The target is a FAS1 domain-containing protein from an unclassified Phenylobacterium: MVAQAQDAAPAAGPIAVQGDLVDTLKLSGRFNTFVGGIDATNLTGLLKTNKNLTVFAPTDSAFAAMPADKLAQLKSDKAAMQRFVLHHVVNAPIDSSKIKGAKGPIPSGAGDTILLDGSDEGGKLKVDGATIVQADLHTGSGLLHVVDRVLVAGEGDAEAPAAPAS

The starting binder is an antibody Fv, made of a VH and a VL chain: VH: QVQLVESGGNVVQPGRSLRLSCTASGFTFSSYFMHWVRQAPDKGLEWVAIILPAGVLKFYADSVKGRFTISRDNSKDTLYLQMNSLRAEDTAVYYCAKELPPDAGTEAMDVWGQGTTVTVSS VL: DIQMTQSPSTLSASVGDRVTITCRASQSVESYLAWYQQKPGKAPKLLIYKASSLQSGVPSRFSGSGSGTEFTLTISGLQPDDFATYYCQQEYDGFTFGQGTKVEIK

Here is the predicted structure of the unmutated complex.
Amino acid sequence: MVAQAQDAAPAAGPIAVQGDLVDTLKLSGRFNTFVGGIDATNLTGLLKTNKNLTVFAPTDSAFAAMPADKLAQLKSDKAAMQRFVLHHVVNAPIDSSKIKGAKGPIPSGAGDTILLDGSDEGGKLKVDGATIVQADLHTGSGLLHVVDRVLVAGEGDAEAPAAPAS
Amino acid sequence: QVQLVESGGNVVQPGRSLRLSCTASGFTFSSYFMHWVRQAPDKGLEWVAIILPAGVLKFYADSVKGRFTISRDNSKDTLYLQMNSLRAEDTAVYYCAKELPPDAGTEAMDVWGQGTTVTVSS
Amino acid sequence: DIQMTQSPSTLSASVGDRVTITCRASQSVESYLAWYQQKPGKAPKLLIYKASSLQSGVPSRFSGSGSGTEFTLTISGLQPDDFATYYCQQEYDGFTFGQGTKVEIK
């Protein structure tokens, strides 16, 4: 048997919802780094219980674009990891219809902001410059969007309208 | 020393409101997850609510959802519980509690206040 | 909702005894379980977190074990200070406490 198609076929099907947010991420097998951060920082129980959260979940391939030394620093600092995970969480049900045609900051679970950007003429939905590659996964404990890069505060398009007018 | 001191407990009639406060000292309050836990007379512990360090994420027990609001003012090192539409079954000692640091890998509560008593009766 | 059931509800023991308290979850909570001690009129005190990790300052006669749905708190060589009520709490999905186990002097 020649192991050709299995070795070269990384294009798994869409993420399937399986229970709550955390179950869905774990059982897919494609969010191991992000799930590891959730587990290491005391967030597992919280993310299983609140039905009004939105999570922008980076895939393992999204973490591969991160410099290896930055990822290692993040994994070695639990407080930084917790802020990082919480930056991907929003305490509101932000489905794709609320992003389309809009651009603006929203509060993150970390206390800073995430820039939502549905202004792309090609129809891409972005969050902190990352592209939502699968949207609107309705889990038992909230709404999940799959992103192709980790979210970094301050990344996004150059328009910075969130600064206070003072 | 790490200390939590609750206040605001009182005797009130059903349907009324109370606001509890919990003043923290001896640790960096703004870095910690905080909880309210209650205990009815001669009963066990019942978890009520949690609030995360930034004050954005908040979670509640089903028994209080829609009636109670947890909040924090990190500039005053103070945790709050706003209790509206109080019922007889809300009668309890209310504790605030601090979680272990994030690097402990747990949400176990290592420091508790001495509690403040809320009595809801006609 | 994850239900936490402790057994026994009440237990009589003598100083020096080995005491075992069981906590059973209605579904797996992995290792997200803590044990607390409470004396009358006092706030709870953390003993064990993550099923088996001993909190700083807690005597080594306390130990925890288990995972999934069944957990055990063991007190080896019971001391006068250990007569109290003990609660387990899961933190896997919400923060549910068990109903408590009262340890009394025989």
């Amino acid at each position: 048997m020649v192991a050709q198609a299995q070795d070269a076929a990384p294009a798994a099907g869409p993420i399937a919802v399986q229970g709550d947010l955390v179950d869905t991420l774990k059982l897919s097998g494609r969010f191991n780094t992000f799930v590891g951060g959730i587990d290491a920082t005391n967030l597992t129980g919280l993310l299983k219980t609140n039905k009004n959260l939105t999570v922008f979940a980076p895939t393992d391939s999204a973490f591969a674009a991160m410099p290896a030394d930055k990822l290692a620093q993040l994994k070695s600092d639990k407080a930084a990891m917790q802020r990082f995970v919480l930056h991907h969480v929003v305490n509101a049900p932000i489905d794709s219809s609320k992003i389309k045609g809009a651009k603006g900051p929203i509060p993150s679970g970390a206390g800073d902001t995430i820039l939502l950007d549905g202004s792309d003429e090609g129809g891409k939905l972005k969050v902190d410059g990352a592209t939502i590659v699968q949207a609107d996964l309705h889990t038992g404990s909230g709404l999940l969007h799959v992103v192709d890069r980790v979210l970094v505060a301050g990344e996004g398009d150059a328009e910075a309208p969130a600064a206070p007018a003072s | 020393q790490v200390q939590l001191v609750e206040s605001g407990g009182n005797v009130v009639q059903p349907g009324r409101s109370l606001r509890l406060s919990c003043t923290a000292s001896g640790f960096t309050f703004s870095s910690y997850f905080m909880h309210w836990v209650r205990q009815a007379p001669d009963k066990g512990l019942e978890w009520v609510a949690i609030i995360l360090p930034a004050g954005v994420l908040k979670f509640y027990a089903d028994s209080v959802k829609g009636r109670f609001t947890i909040s924090r003012d990190n500039s005053k090192d103070t945790l709050y519980l706003q209790m509206n539409s109080l019922r007889a079954e809300d009668t309890a000692v209310y504790y605030c509690a601090k979680e272990l640091p994030p690097d402990a890998g747990t949400e176990a509560m290592d420091v508790w206040g001495q509690g403040t008593t809320v009595t809801v009766s006609s | 909702d994850i239900q936490m059931t402790q057994s026994p509800s009440t237990l009589s023991a003598s100083v020096g005894d080995r005491v075992t308290i069981t906590c059973r979850a209605s579904q797996s909570v992995e290792s997200y379980l803590a044990w607390y001690q409470q004396k009358p009129g006092k706030a709870p005190k953390l003993l064990i977190y993550k099923a088996s990790s001993l909190q700083s300052g807690v005597p080594s006669r306390f130990s925890g074990s288990g995972s999934g749905t069944e957990f055990t708190l063991t007190i080896s060589g019971l001391q006068p200070d250990d007569f109290a009520t003990y609660y387990c709490q899961q933190e896997y999905d919400g923060f549910t406490f068990g109903q408590g186990t009262k340890v009394e002097i025989k």

The site centres on a largely helical stretch of the target from Asp39 to Asn50, where greasy Leu43 and Leu46 sit among polar residues such as Asn42. The VH loop CDR-H2 covers Leu46 and a neighbouring patch that includes Leu86, Val89 and Gly109. CDR-H3 reaches the target's Asn42, Lys78 and Gln82, while VL approaches its Lys48.

Residues are numbered sequentially along each chain, not by an antibody scheme. Each mutant is built on the best design so far, called the template. All structures and binding effects here are computed, and none has been measured.

## VH positions 56 and 59

What happens when VH valine 56 goes to glutamine and phenylalanine 59 to leucine, both in CDR-H2? Predicted binding is reduced. In the template, Val56 rests against the target's Gly109 and hydrogen-bonds through its backbone to Asn91, while Phe59 lies against the target's Leu46, Asn50 and Leu53. The mutant cannot be placed reliably on the target, and neither mutation can be blamed alone.

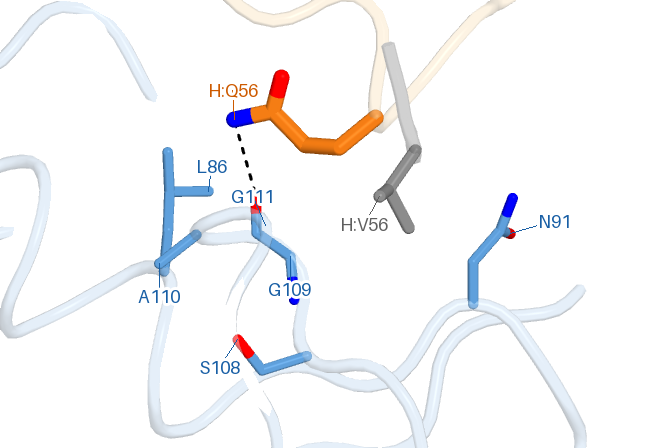
VH valine 56 to glutamine, with the old side chain in gray, the new in orange, and target residues including Asn91 and Gly109 in blue. Dashes in these pictures mark polar contacts in a single prediction; the text counts only contacts that most of the models share.

## Glycine at VH 102

How does CDR-H3 take VH proline 102 to glycine? It comes out with reduced predicted binding. Proline sits against the target's Gln82, whereas the glycine mutant has no dependable bound structure. Glycine has no side chain and frees the backbone, so lost contact, a looser loop or both may be responsible.

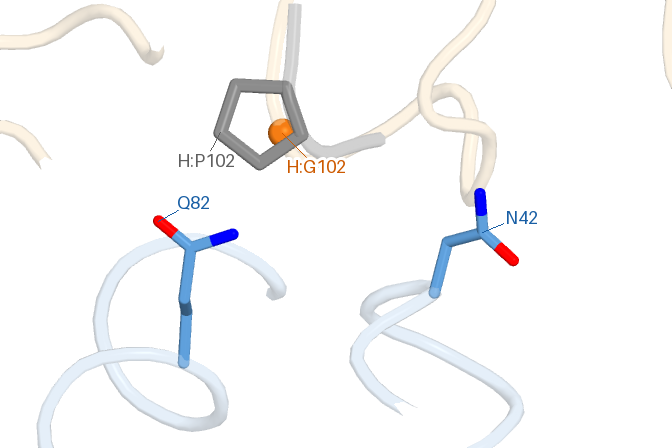
VH proline 102 to glycine, beside target Asn42 and Gln82.

## VH 52 and VL 92

What about VH leucine 52 to isoleucine in CDR-H2, together with VL tyrosine 92 to aspartate in CDR-L3? The pair reduces predicted binding. Leu52 nestles against the target's Leu46 and Leu86, and Tyr92 against its Lys48. Isoleucine branches closer to the backbone, and aspartate trades a broad ring for a small charged group. Either could spoil the fit, but the modelled complex is too uncertain to say.

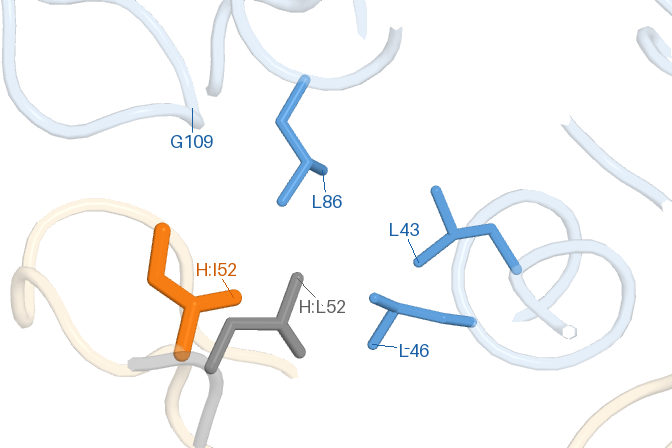
VH leucine 52 to isoleucine, near target Leu43, Leu46 and Leu86.

## Methionine at VH 59

What does VH phenylalanine 59 to methionine do on its own? Predicted binding is reduced. The ring that meets the target's Leu46, Asn50 and Leu53 gives way to a flexible chain, and no trustworthy docking emerges. Hydrophobicity alone is apparently not enough to replace phenylalanine in this template.

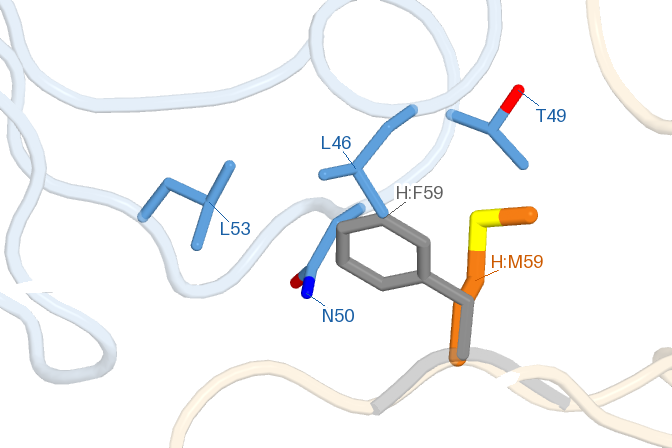
VH phenylalanine 59 to methionine, with target Leu46, Thr49, Asn50 and Leu53.

## Tyrosine at VH 57

How does VH leucine 57 to tyrosine fare in CDR-H2? This mutation reduces predicted binding. Leucine fits against the target's Val89, Asn91 and Gly109. A longer, rigid side chain with a polar tip may suit that spot less well, although the mutant's placement is too doubtful to show a clash.

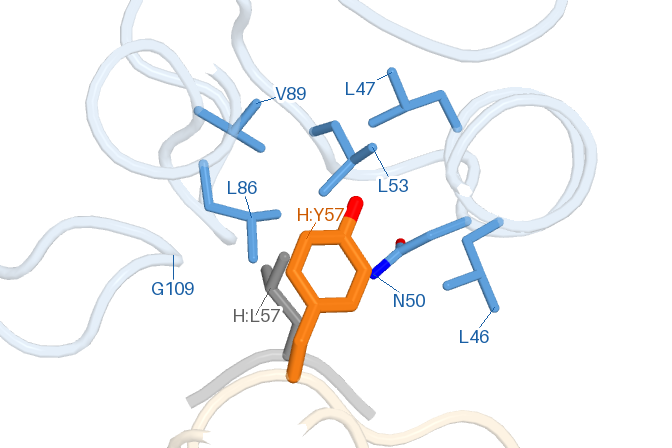
VH leucine 57 to tyrosine, among target residues including Leu46, Val89 and Gly109.

## Histidine at VH 102

What if VH proline 102 goes to histidine? Predicted binding is essentially unchanged, so the template keeps proline. The contact with the target's Gln82 loosens into light touches on its Ala40, Asn42 and Gln82, while VH Val56 picks up target Ser108. Since histidine is tolerated and glycine is not, having a side chain here may matter more than proline's particular ring.

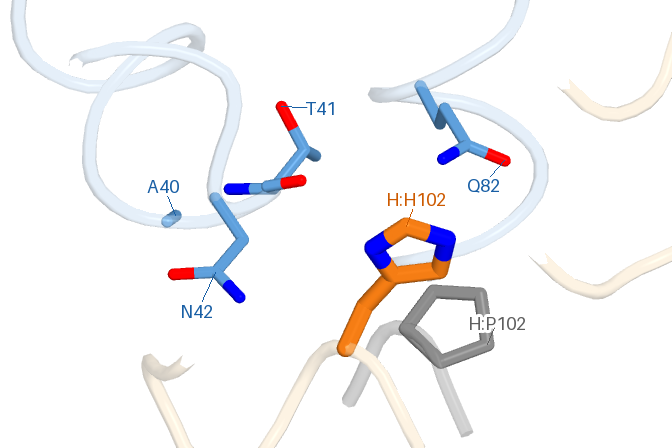
VH proline 102 to histidine, near target Ala40, Asn42 and Gln82.

## Tyrosine at VL 30

Does VL glutamate 30 to tyrosine, in CDR-L1, make a difference? It does: predicted binding is reduced. Glutamate only grazes the target's Lys26, but opposite charges attract without close packing. Losing that attraction is a plausible cause, though the mutant offers no reliable complex to inspect.

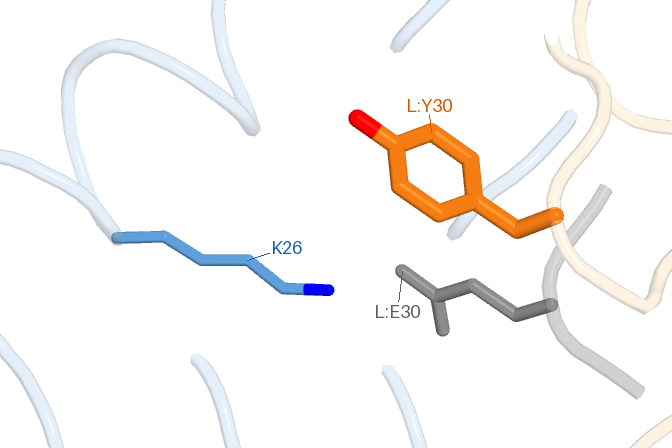
VL glutamate 30 to tyrosine, beside target Lys26.

## Serine at VH 106

What comes of VH threonine 106 to serine in CDR-H3? Predicted binding is improved, and this mutant becomes the template. Both residues hydrogen-bond to the target's Asn42 through the backbone, so the contacts do not explain the gain. Serine keeps the hydroxyl and drops a methyl group, which might let the loop settle more easily.

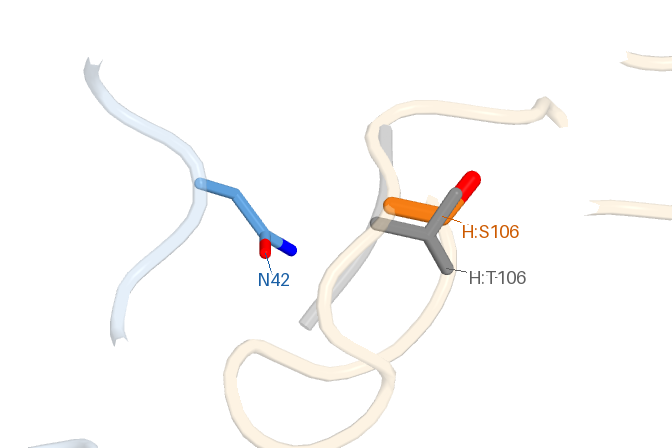
VH threonine 106 to serine, next to target Asn42.

## Glycine at VH 54

And VH alanine 54 to glycine, in CDR-H2? Here predicted binding is reduced. Alanine brushes the target's loop at Gly109, Ala110 and Gly111, while glycine keeps only a faint contact with Gly111. The methyl group may provide a little useful packing or help hold CDR-H2 in shape.

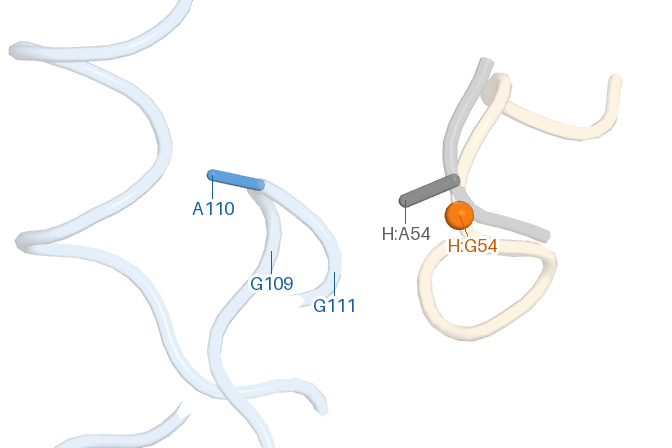
VH alanine 54 to glycine, by target Gly109, Ala110 and Gly111.

## Glycine at VH 103

What is the effect of VH aspartate 103 to glycine in CDR-H3? It improves predicted binding, and Gly103 joins Ser106 in the template. Aspartate lies against the target's Lys78, without a modelled salt bridge. Glycine merely skims the target's Ala40, Asn42 and Lys78, but neighbouring VH Pro102 now settles against that lysine. A more pliable backbone may allow a fit worth more than the lost negative charge.

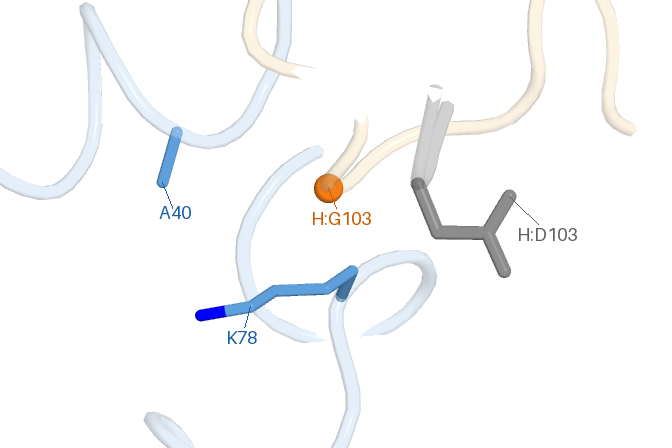
VH aspartate 103 to glycine, with target Ala40 and Lys78.

## Tryptophan at VL 92

How does VL tyrosine 92 to tryptophan compare? It leaves predicted binding about the same, and tyrosine stays. In the current template, tyrosine both leans on the target's Lys48 and hydrogen-bonds to it. Tryptophan keeps only the packing, which suggests that the bond is dispensable or that the larger ring makes up for it.

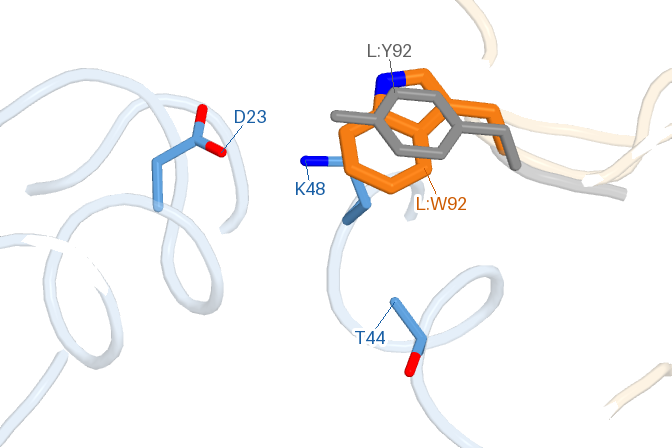
VL tyrosine 92 to tryptophan, near target Asp23, Thr44 and Lys48.

## Tyrosine at VH 101

What follows from VH proline 101 to tyrosine in CDR-H3? The result is reduced predicted binding. Proline lightly touches the target's Asn42, while tyrosine finds no consistent partner. VH Pro102 also loses target Lys78, and VL Asp93 loses target Thr49. These knock-on losses suggest that Pro101 helps shape the loop and seat the binder.

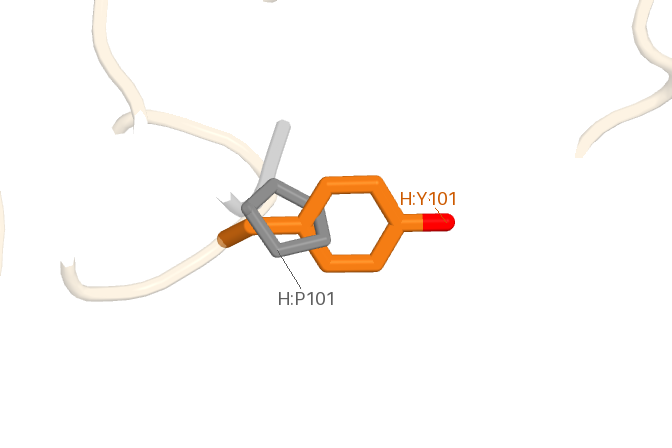
VH proline 101 to tyrosine, with no target residue close enough to draw.

## VH positions 33 and 59

What happens when VH phenylalanine 33 goes to methionine in CDR-H1 and phenylalanine 59 to alanine in CDR-H2? Predicted binding is greatly improved, and both mutations enter the template. Where Phe33 meets the target's Leu43, Leu46 and Gln82, Met33 meets its Asn42 and Leu43. Ala59 keeps target Asn50, gives up Leu46 and Leu53, and adds Thr49.

The surroundings rearrange too. VH Trp47, in the framework, reaches target Thr49, and VH Lys58 gains a backbone hydrogen bond to target Asn50. Target Leu46 now touches VH Leu57 and loses VH Ile50 and Glu107, while VL Asp93 leaves target Thr49. Removing two bulky rings may let the target's helix sit differently against VH. Neither mutation is tested alone, so the credit belongs to the pair, especially as methionine at 59 shows that losing that ring is not always helpful.

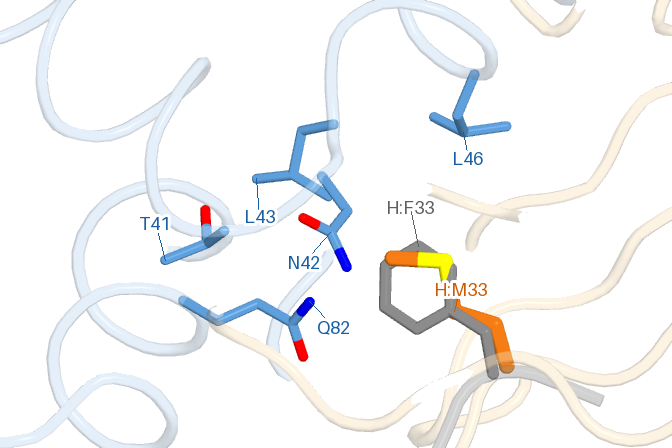
VH phenylalanine 33 to methionine, with target Asn42, Leu43, Leu46 and Gln82.

## Tryptophan at VH 52

Where does VH leucine 52 to tryptophan lead? To sharply reduced predicted binding. Tryptophan retains the target's Leu46 and Leu86 and adds its Val89 and Gly109, but VH Val56 loses Gly109 and VH Leu57 loses Leu46. The big ring seems to crowd out its neighbours, so one residue touches more of the target while the loop as a whole fits worse.

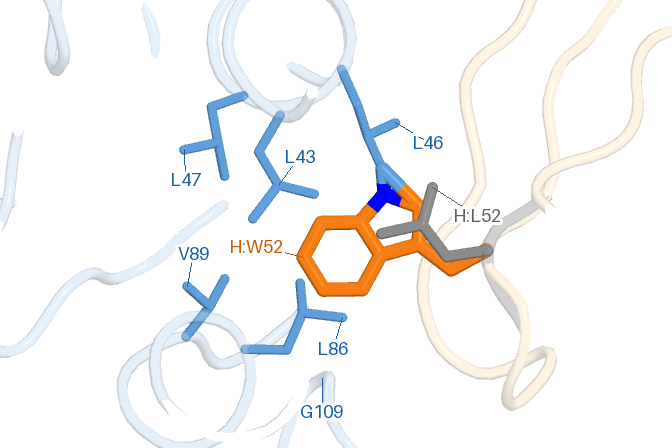
VH leucine 52 to tryptophan, among target Leu46, Leu86, Val89 and Gly109.

## Lysine at VL 32

What does VL tyrosine 32 to lysine do in CDR-L1? Predicted binding is roughly unchanged, and the template keeps tyrosine. Tyrosine hydrogen-bonds to the target's Asp39 and Thr44 and rests against Thr44, while lysine preserves only that last contact. Its positive charge near Asp39 may offset the lost bonds, though no salt bridge appears.

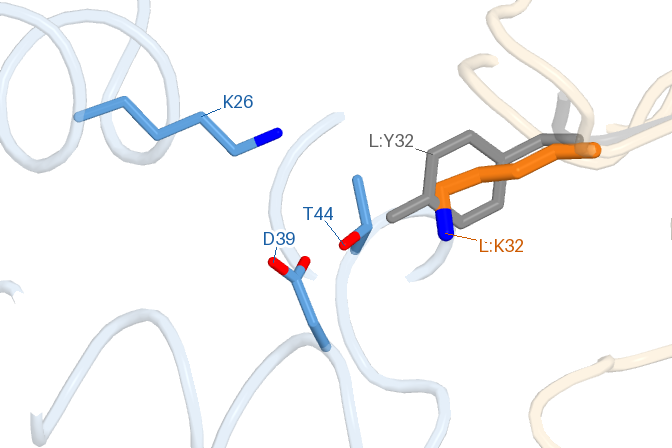
VL tyrosine 32 to lysine, near target Lys26, Asp39 and Thr44.

## What the target wants

The best design overall has greatly improved predicted binding over the start, and a confidently modelled interface. Its mutations, all in VH, are phenylalanine 33 to methionine, phenylalanine 59 to alanine, aspartate 103 to glycine and threonine 106 to serine.

Its sequence is: VH: QVQLVESGGNVVQPGRSLRLSCTASGFTFSSYMMHWVRQAPDKGLEWVAIILPAGVLKAYADSVKGRFTISRDNSKDTLYLQMNSLRAEDTAVYYCAKELPPGAGSEAMDVWGQGTTVTVSS VL: DIQMTQSPSTLSASVGDRVTITCRASQSVESYLAWYQQKPGKAPKLLIYKASSLQSGVPSRFSGSGSGTEFTLTISGLQPDDFATYYCQQEYDGFTFGQGTKVEIK

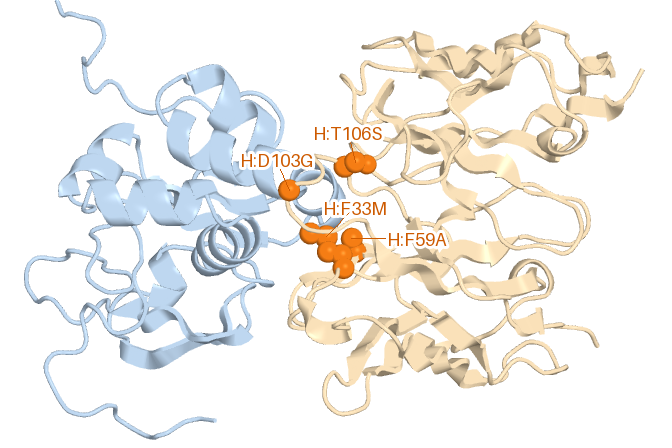
The final complex, with the target in pale blue, the binder in pale orange, and the side chains that differ from the start as orange spheres.

The predictions favor medium-sized aliphatic side chains over the target's Leu46, Leu86, Val89 and Gly109, supplied by VH Leu52, Val56 and Leu57. Next to them, VH Met33 and Ala59 together are preferred to a pair of phenylalanines. In CDR-H3, the favored loop keeps Pro101 and Pro102, has small residues at 103 and 106, and offers backbone hydrogen bonds to the target's Asn42.

VL supplies much of the polar fit. In the final model, its Glu30 and Asp93 form salt bridges with target Lys26 and Lys51, although Asp93 also lies near the like-charged target Asp20. VL Tyr32 and Tyr92 engage target Thr44 and Lys48, and tolerate lysine and tryptophan respectively.

The predictions argue against large aromatics at VH 52, 57 and 101 or VL 30, against glycine at VH 54 and 102, and against methionine alone at VH 59. On this surface they favor compact side chains that leave neighbouring residues and the backbone room to reach the target.